# Design review: an antibody Fv against an isochorismatase-like protein

The target is an isochorismatase-like domain-containing protein from Actinomycetota.

Target sequence: MTKTVNSSFYGEPDLDTWLRERGIDAVTVCGISTNHCCETTARMAGNLGYAVRFVLDATVAFDRRGPDGEVVPAETIRRVTAANLHDEFAAVVSTAEVLRPTASTLG

Starting Fv, numbered sequentially along each chain: VH: QVQLVQSGAEVKKPGSSVKVSCKASGGSISDETIGWVRQAPGQGLEWVGSVFAGFGNTNYARKFQGRVTITADKSSNIAYMELTSLRFEDTAVYYCARSLWEFFPNIIAVDRGYDDVWGQGTTVTVSS VL: QSALTQPPSASGSPGQSVTISCTGTYNDGGYGDYVSWYQQHAGKVPKLMIFEVSKRPSGVPDRFSGSKSGNTASLTVSGLQAEDEADYYCSSLDLIQLAEVFGGGTKLTVL

Structure prediction before any mutation:
């Protein structure tokens, strides 16, 4: 199945089932793009009860033209995504902060 | 018990390609990540890339991007690594292994049920 | 190019402890909980000794221990035995490139 949505949790096989069968209850989110696939995946993982680390400086955003025709810079998009996710769906961290053990190591 | 058995040694000329196979027995690769690691004579370990057979997604070391293709055939329980435009410095033992690291789109996870399983290695020699 | 830096060699006498370091550079190594250590005897396939910084797989003696401080991970082999003579590699992740990275290896000699 080709992934056609902004979350890995809609792919085949069922990622949530795969992780739970292996006792994985924590995930790290990174990659492209900060405000689409990464953000959607973090929100879904948070809602599914995973401990989520969102590694902001390991994500990539791009300039986006809004509905008013104005360009929103990538750095603004990253900052807003971080604010929207932090302490609600994920712990927003830097790559330096990923040095600490996660809840997934307690299984 | 899962075992990984690789194809036999290869002797290749510069500019050609090699395709190494890695067959699992005693278990399925259909929901596993298979990684490839090489070791040149007298040198250290070097990660080449990996594939998660379930989604078919791959990750390649930057050094090999454009020259390597890693695939998995779930029905035959075989993973493959193909390296093109071979050079003398590609002479190495190529290992397949179950990956400790799971690279899903936008997600990294560590497989808590990880078994340390390596293939026996495939020697690829590039000479003229 | 990113790399994990290990000393090329280490040595100790039987019964002593030896510590092998693994230091990540600015752009690549030592990202968090994903540090592992492999042992490789001459002519053999690598064997996982430590994962997630400090965890031991089943069957690995408890005299092998791992730790991390900042961007430097350490493997400590206590009660050194002759069979511990091998090459040791650290491994971690480059979270930006989504790739595994190995250190250059450390040859441990038991004197």
């Amino acid at each position: 199945m080709t992934k056609t949505v902004n979350s890995s949790f809609y792919g085949e096989p069922d990622l949530d089932t795969w992780l739970r069968e292996r006792g994985i209850d924590a995930v790290t989110v990174c990659g492209i793009s900060t405000n689409h696939c990464c953000e959607t995946t973090a929100r879904m993982a948070g809602n599914l009860g995973y401990a989520v680390r969102f590694v902001l400086d390991a994500t990539v955003a791009f300039d986006r033209r809004g509905p008013d025709g104005e360009v929103v810079p990538a750095e603004t998009i990253r900052r807003v995504t971080a604010a929207n996710l932090h302490d609600e769906f994920a712990a927003v961290v830097s790559t330096a902060e990923v040095l600490r053990p996660t809840a997934s190591t307690l299984g | 018990q899962v075992q990984l058995v690789q194809s036999g040694a290869e002797v290749k000329k510069p500019g050609s390609s090699v395709k190494v196979s890695c067959k699992a027995s005693g278990g399925s690769i259909s929901d596993e990540t298979i990684g490839w690691v090489r070791q040149a004579p007298g040198q250290g370990l070097e990660w080449v890339g990996s594939v998660f057979a379930g989604f078919g997604n791959t990750n390649y070391a930057r050094k090999f991007q454009g020259r390597v293709t890693i695939t998995a055939d779930k029905s035959s329980n075989i993973a493959y690594m193909e390296l093109t435009s071979l050079r003398f410095e590609d002479t190495a033992v190529y290992y397949c292994a179950r990956s400790l690291w799971e690279f899903f789109p936008n997600i990294i996870a560590v497989d808590r049920g990880y078994d340390d399983v390596w293939g026996q290695g495939t020697t690829v020699t590039v000479s003229s | 190019q990113s790399a994990l830096t290990q000393p090329p060699s280490a040595s100790g006498s039987p019964g002593q402890s030896v510590t092998i370091s693994c230091t990540g550079t600015y752009n690549d190594g030592g990202y968090g909980d994903y540090v592992s250590w492999y042992q490789q005897h001459a002519g053999k396939v690598p064997k996982l000794m430590i994962f997630e910084v400090s965890k031991r797989p089943s069957g690995v003696p408890d005299r092998f221990s791992g730790s991390k401080s900042g961007n430097t991970a350490s493997l400590t082999v206590s009660g050194l035995q002759a069979e511990d003579e091998a090459d040791y590699y650290c491994s971690s992740l480059d979270l930006i490139q989504l790739a595994e990275v190995f250190g250059g290896g450390t040859k441990l000699t038991v004197l």

All structures and binding effects here are computed predictions that experiments would have to confirm.

## Design 1: heavy I108V, light G32I

Heavy Ile108, in CDR-H3, pairs backbones with target Thr28 and packs against Cys30, while light Gly32, in CDR-L1, grazes target Val98 and Leu99. The design is predicted to bind better and becomes the incumbent.

Heavy Val108 keeps the backbone bond but loses the packing. Light Ile32 and Asn71 now rest against target Leu99. This added burial may outweigh the loss of other contacts, though neither mutation is tested alone.

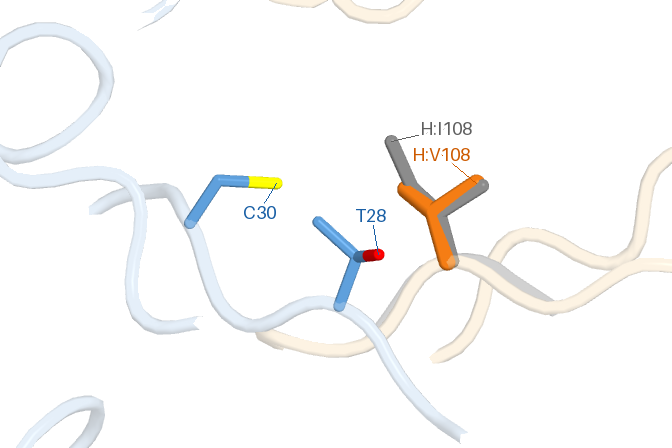
Heavy I108V, with the old side chain gray, the new one orange, and target Thr28 and Cys30 blue. Dashes in these pictures mark polar contacts in a single prediction; the text follows the consensus of the predictions, so the two can differ.

## Design 2: heavy N106S

Heavy Asn106, in CDR-H3, hydrogen-bonds to the backbone of target Cys30 and Ile32 and lies against Cys37 and Cys38. The mutation is predicted to weaken binding and is dropped.

Serine keeps the main-chain pairing with target Cys30 and contacts Cys38 and Thr41, but the side-chain hydrogen bonds disappear. It is probably too short to replace the amide.

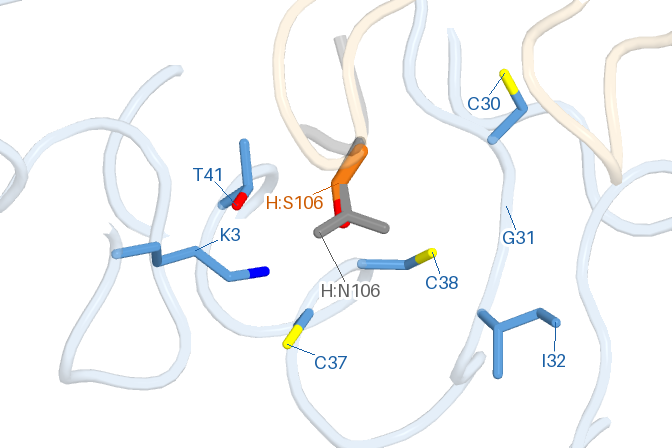
Heavy N106S with target Cys30, Ile32, Cys37, Cys38 and Thr41.

## Design 3: light I32K, light L98F

Light Ile32 contacts target Leu99, and light Leu98, in CDR-L3, contacts target Cys30. The result is a predicted loss, so the incumbent stays.

Both replacements keep those partners, while light Tyr26 loses target Leu99. A charge beside leucine or a bulky ring beside cysteine could be responsible.

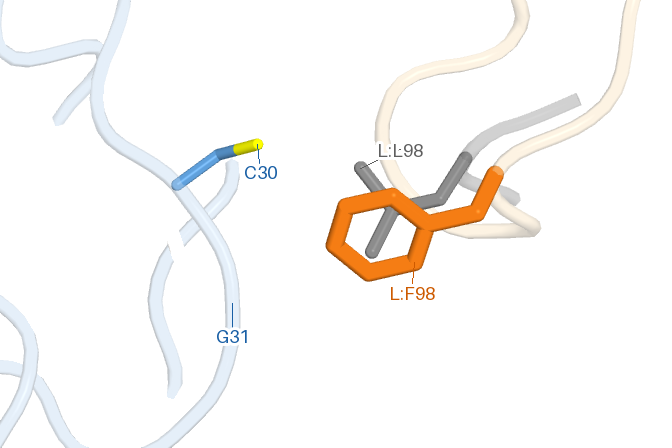
Light L98F with target Cys30 and Gly31.

## Design 4: heavy F55Q, heavy P105I

Heavy Phe55, in CDR-H2, covers target Met1, Gly11, Glu12 and Pro13. The backbone of heavy Pro105, in CDR-H3, hydrogen-bonds to target Ser8. This pair is predicted to bind far worse and is discarded.

The complex cannot be modelled reliably, so the new contacts are unknown. Losing either the aromatic surface or proline's rigidity is a plausible cause.

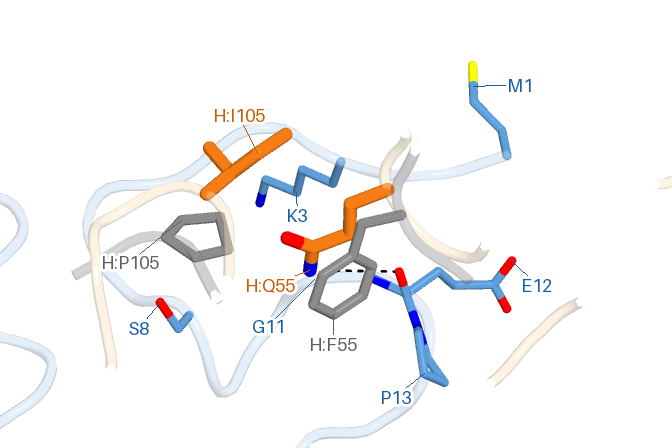
Heavy F55Q and P105I with target Met1, Ser8, Glu12 and Pro13.

## Design 5: heavy E102H

Heavy Glu102, in CDR-H3, lies against target Trp18. The mutation is predicted to be beneficial and joins the incumbent.

Histidine contacts the same tryptophan. Its largely neutral ring probably suits the indole better than a carboxylate, which is costly to shield from water.

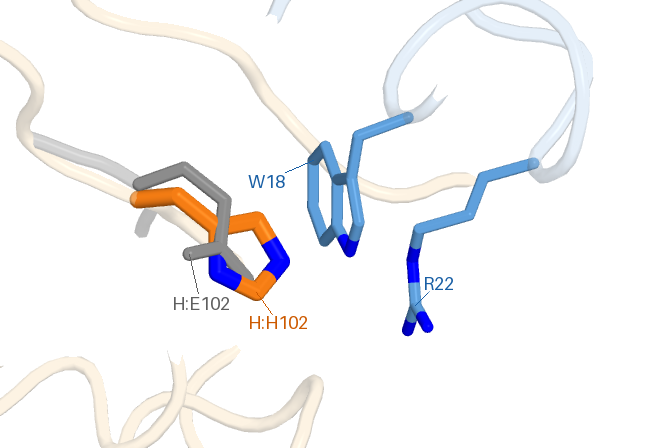
Heavy E102H with target Trp18 and Arg22.

## Design 6: heavy V108L

Heavy Val108 holds target Thr28 backbone to backbone. The change is predicted to be neutral, and valine stays.

Leucine keeps that bond and adds packing against target Thr28, while heavy Arg112 gains a hydrogen bond to target Gly23. The backbone pairing seems to matter more here than aliphatic size.

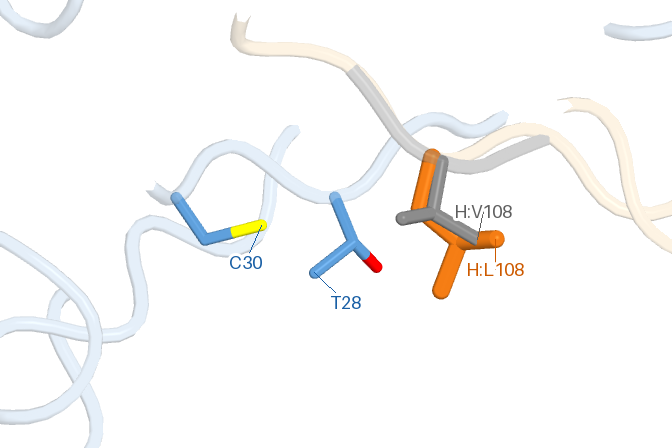
Heavy V108L with target Thr28 and Cys30.

## Design 7: heavy D111Q, light I32W

Heavy Asp111, in CDR-H3, forms a salt bridge with target Arg22, and light Ile32 touches target Leu99. Predicted binding is about unchanged, and neither mutation is kept.

Light Trp32 still meets target Leu99. Target Arg22 loses its bridges to heavy positions 111 and 32 but gains one to heavy Asp31, suggesting that nearby acids can compensate for one another.

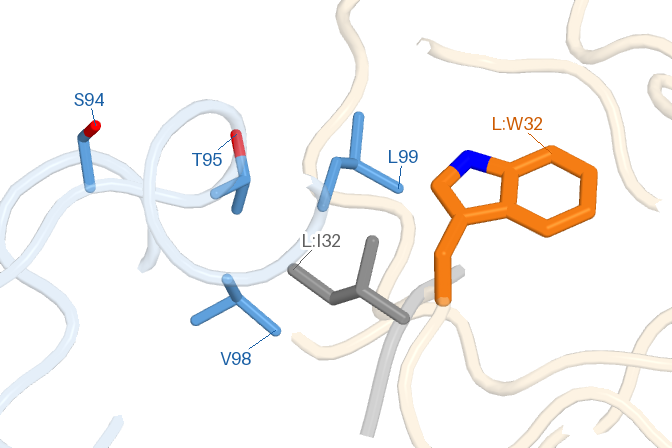
Light I32W with target Thr95, Val98 and Leu99.

## Design 8: heavy D31G, heavy V108N

Heavy Asp31, in CDR-H1, packs against target Trp18 and hydrogen-bonds to it and Arg22. Heavy Val108 pairs with target Thr28. Together the mutations are predicted to be deleterious, and the incumbent stands.

Both positions still make backbone hydrogen bonds, but glycine gives up the tryptophan packing. That loss, or a polar asparagine at a previously aliphatic site, may explain the result.

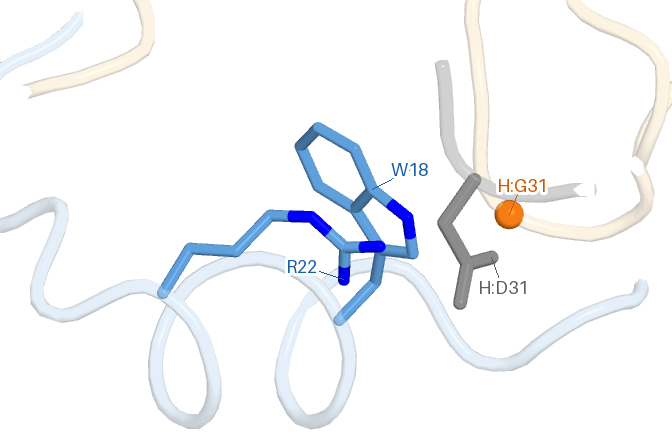
Heavy D31G with target Trp18 and Arg22.

## Design 9: heavy P105L, heavy I107H

Heavy Pro105 contacts target Met1 and Ser8, while heavy Ile107 sits among target Phe9, Val27 and Thr41. A large predicted loss rules the pair out.

No dependable binding geometry emerges. Histidine may fit the mostly nonpolar pocket poorly, and removing proline may loosen CDR-H3.

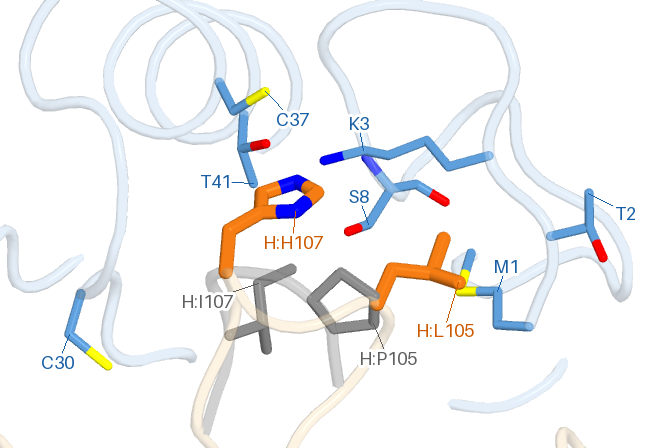
Heavy P105L and I107H, overlaid on the earlier design's pose, with target Met1, Ser8 and Thr41.

## Design 10: heavy V108L, heavy Y114V

Heavy Val108 bonds to the backbone of target Thr28, and heavy Tyr114, in CDR-H3, only brushes target Arg22. The design is predicted to bind about as well as the incumbent, which is retained.

Leucine again adds packing against target Thr28, and heavy Val114 remains peripheral, which may explain its tolerance. Heavy Asn106 loses target Cys38 and light Ile32 loses target Leu99, without evident net cost.

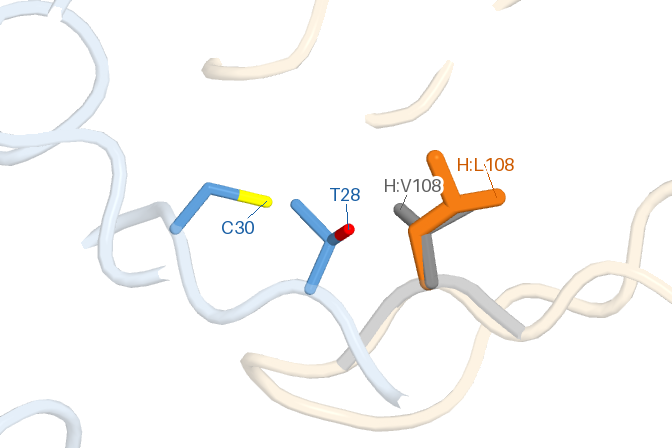
Heavy V108L beside target Thr28 and Cys30.

## Design 11: heavy F55Y, heavy R112H

In the incumbent, heavy Phe55 pairs backbones with target Met1 and contacts Met1, Pro13 and Leu15. Heavy Arg112, in CDR-H3, skims target Asp25. The mutations are predicted to strengthen binding, and both are carried forward.

Heavy Tyr55 lies along target Gly11, Glu12 and Pro13 and hydrogen-bonds to the Pro13 backbone. Heavy His112 bonds to the backbone of target Gly23. Either could help, although a Gly23 bond also appears in design 6 without a predicted gain.

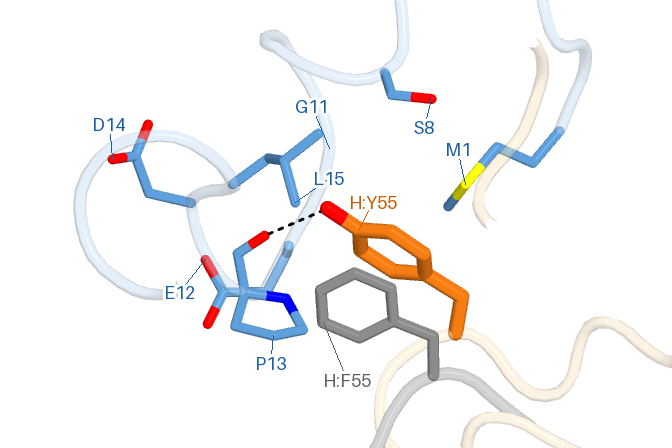
Heavy F55Y with target Met1, Gly11, Glu12, Pro13 and Leu15.

## Design 12: heavy P105V, heavy A109T

Heavy Pro105 bonds through its backbone to target Ser8, and heavy Ala109 lightly touches target Leu19 and Ile24. The design is predicted to bind far worse and is set aside.

Heavy Val105 loses that bond, which passes to heavy Phe104 and Asn106. Heavy Thr109 contacts target Ile24 and bonds to the Ala26 backbone. These additions do not explain the loss; a distorted loop or crowding around the threonine might.

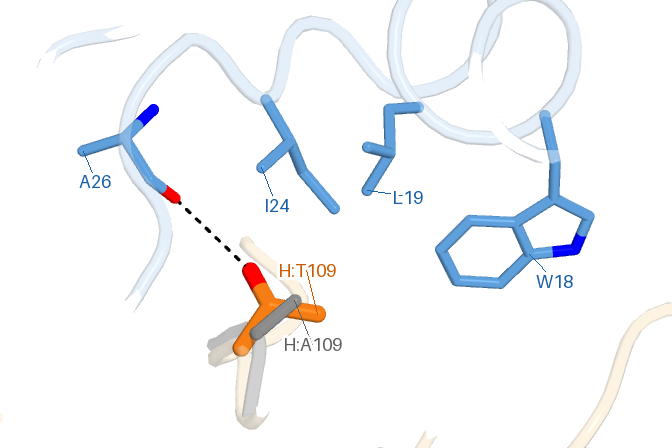
Heavy A109T with target Leu19, Ile24 and Ala26.

## Design 13: heavy H112Q, light I96V

Heavy His112 bonds to target Gly23, and light Ile96, in CDR-L3, rests on target Ala58 and Thr95. The pair is predicted to be neutral and is not adopted.

Heavy Gln112 loses the bond and light Val96 keeps only target Ala58, while heavy Ala109 gains packing against target Ile24. The lost contacts appear minor or replaceable.

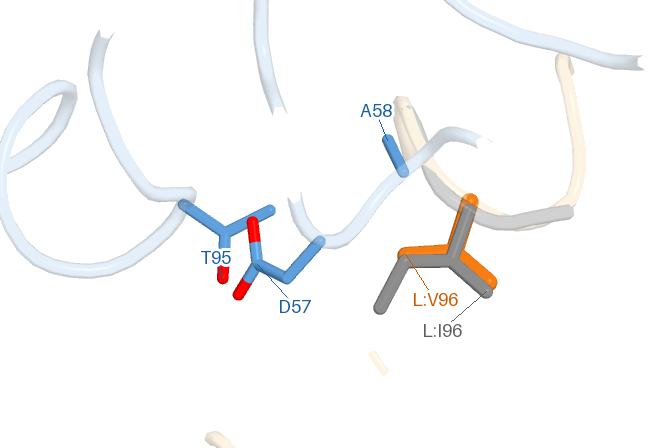
Light I96V with target Asp57, Ala58 and Thr95.

## Design 14: heavy F52M, light L98N

Heavy Phe52, in CDR-H2, spans target Pro13 and Trp18, while light Leu98 now only grazes target Cys30. The outcome is a predicted loss, leaving the incumbent in place.

Heavy Met52 keeps only target Trp18, and light Asn98 stays marginal. Heavy Asp31 loses its bond to target Trp18, and heavy Glu32 its bridge to target Arg22. The phenyl ring may organize this patch, though its effect is not isolated.

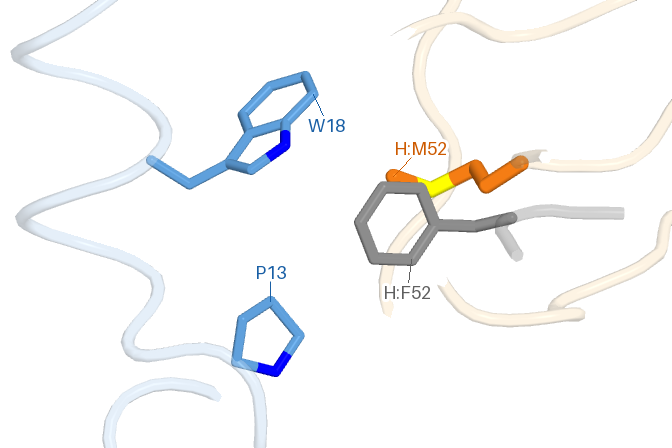
Heavy F52M with target Pro13 and Trp18.

## Design 15: heavy F104Y, light D33I

Heavy Phe104, in CDR-H3, nestles against target Leu15 and Trp18. Light Asp33, in CDR-L1, forms a salt bridge with target Arg53 and touches Val98. The combination is predicted to be strongly deleterious and is rejected.

Heavy Tyr104 loses target Trp18, and light Ile33 contacts target Thr95 and Val98 without the bridge. A hydroxyl in a nonpolar site, an unpaired arginine, or both could account for this.

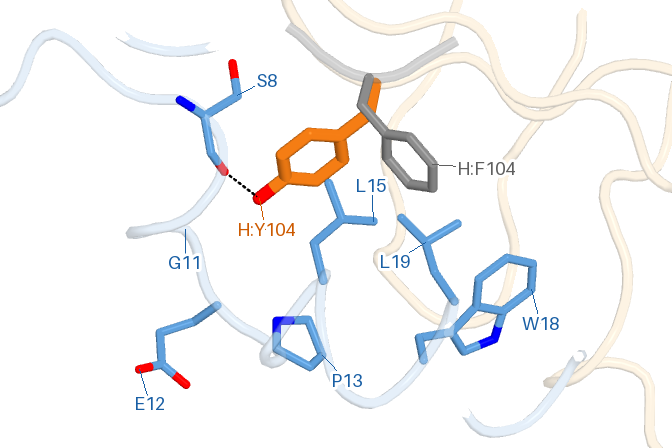
Heavy F104Y with target Leu15, Trp18 and Leu19.

## The final incumbent

Design 11 is the best overall, carrying heavy F55Y, E102H, I108V and R112H with light G32I. It is predicted to bind far better than the starting Fv, and its interface is modelled with confidence.

Final sequence: VH: QVQLVQSGAEVKKPGSSVKVSCKASGGSISDETIGWVRQAPGQGLEWVGSVFAGYGNTNYARKFQGRVTITADKSSNIAYMELTSLRFEDTAVYYCARSLWHFFPNIVAVDHGYDDVWGQGTTVTVSS VL: QSALTQPPSASGSPGQSVTISCTGTYNDGGYIDYVSWYQQHAGKVPKLMIFEVSKRPSGVPDRFSGSKSGNTASLTVSGLQAEDEADYYCSSLDLIQLAEVFGGGTKLTVL

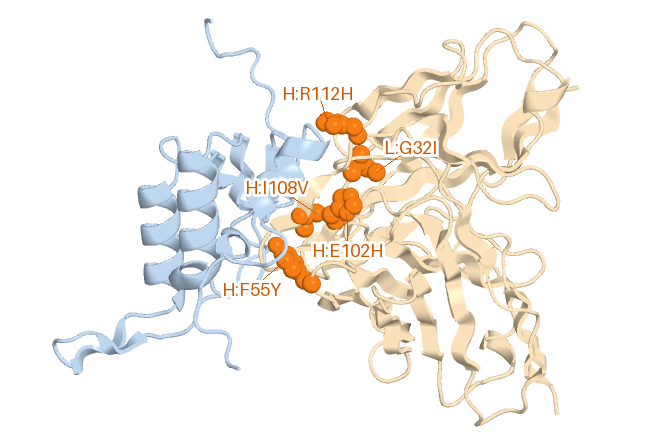
The final complex, with the target pale blue, the binder pale orange and the mutated side chains as orange spheres.

## What this target wants from a binder

The predictions favor a CDR-H3 that pairs backbones with target Thr28 and Cys30. It works best with an amide at heavy 106 and apparently with a hydrophobic Ile107, while heavy 108 accepts valine or leucine. Heavy Pro105 is worth keeping: every replacement accompanies a large predicted loss, although always alongside another mutation.

Around target Pro13, Leu15 and Trp18, the predictions favor rings: heavy Phe52, Tyr55, His102 and Phe104, of which only His102 is supported by a single mutation. They also favor acidic partners for target Arg22 and Arg53, supplied respectively by heavy Glu32 and Asp111 and by light Asp33.

Heavy 112 and 114 and light 96 look tolerant, and light 32 accepts large hydrophobic residues. Avoid shortening heavy Asn106, and be wary of adding polarity at heavy 104, 107 or 108, removing the CDR-H2 rings, or taking the charge from light Asp33.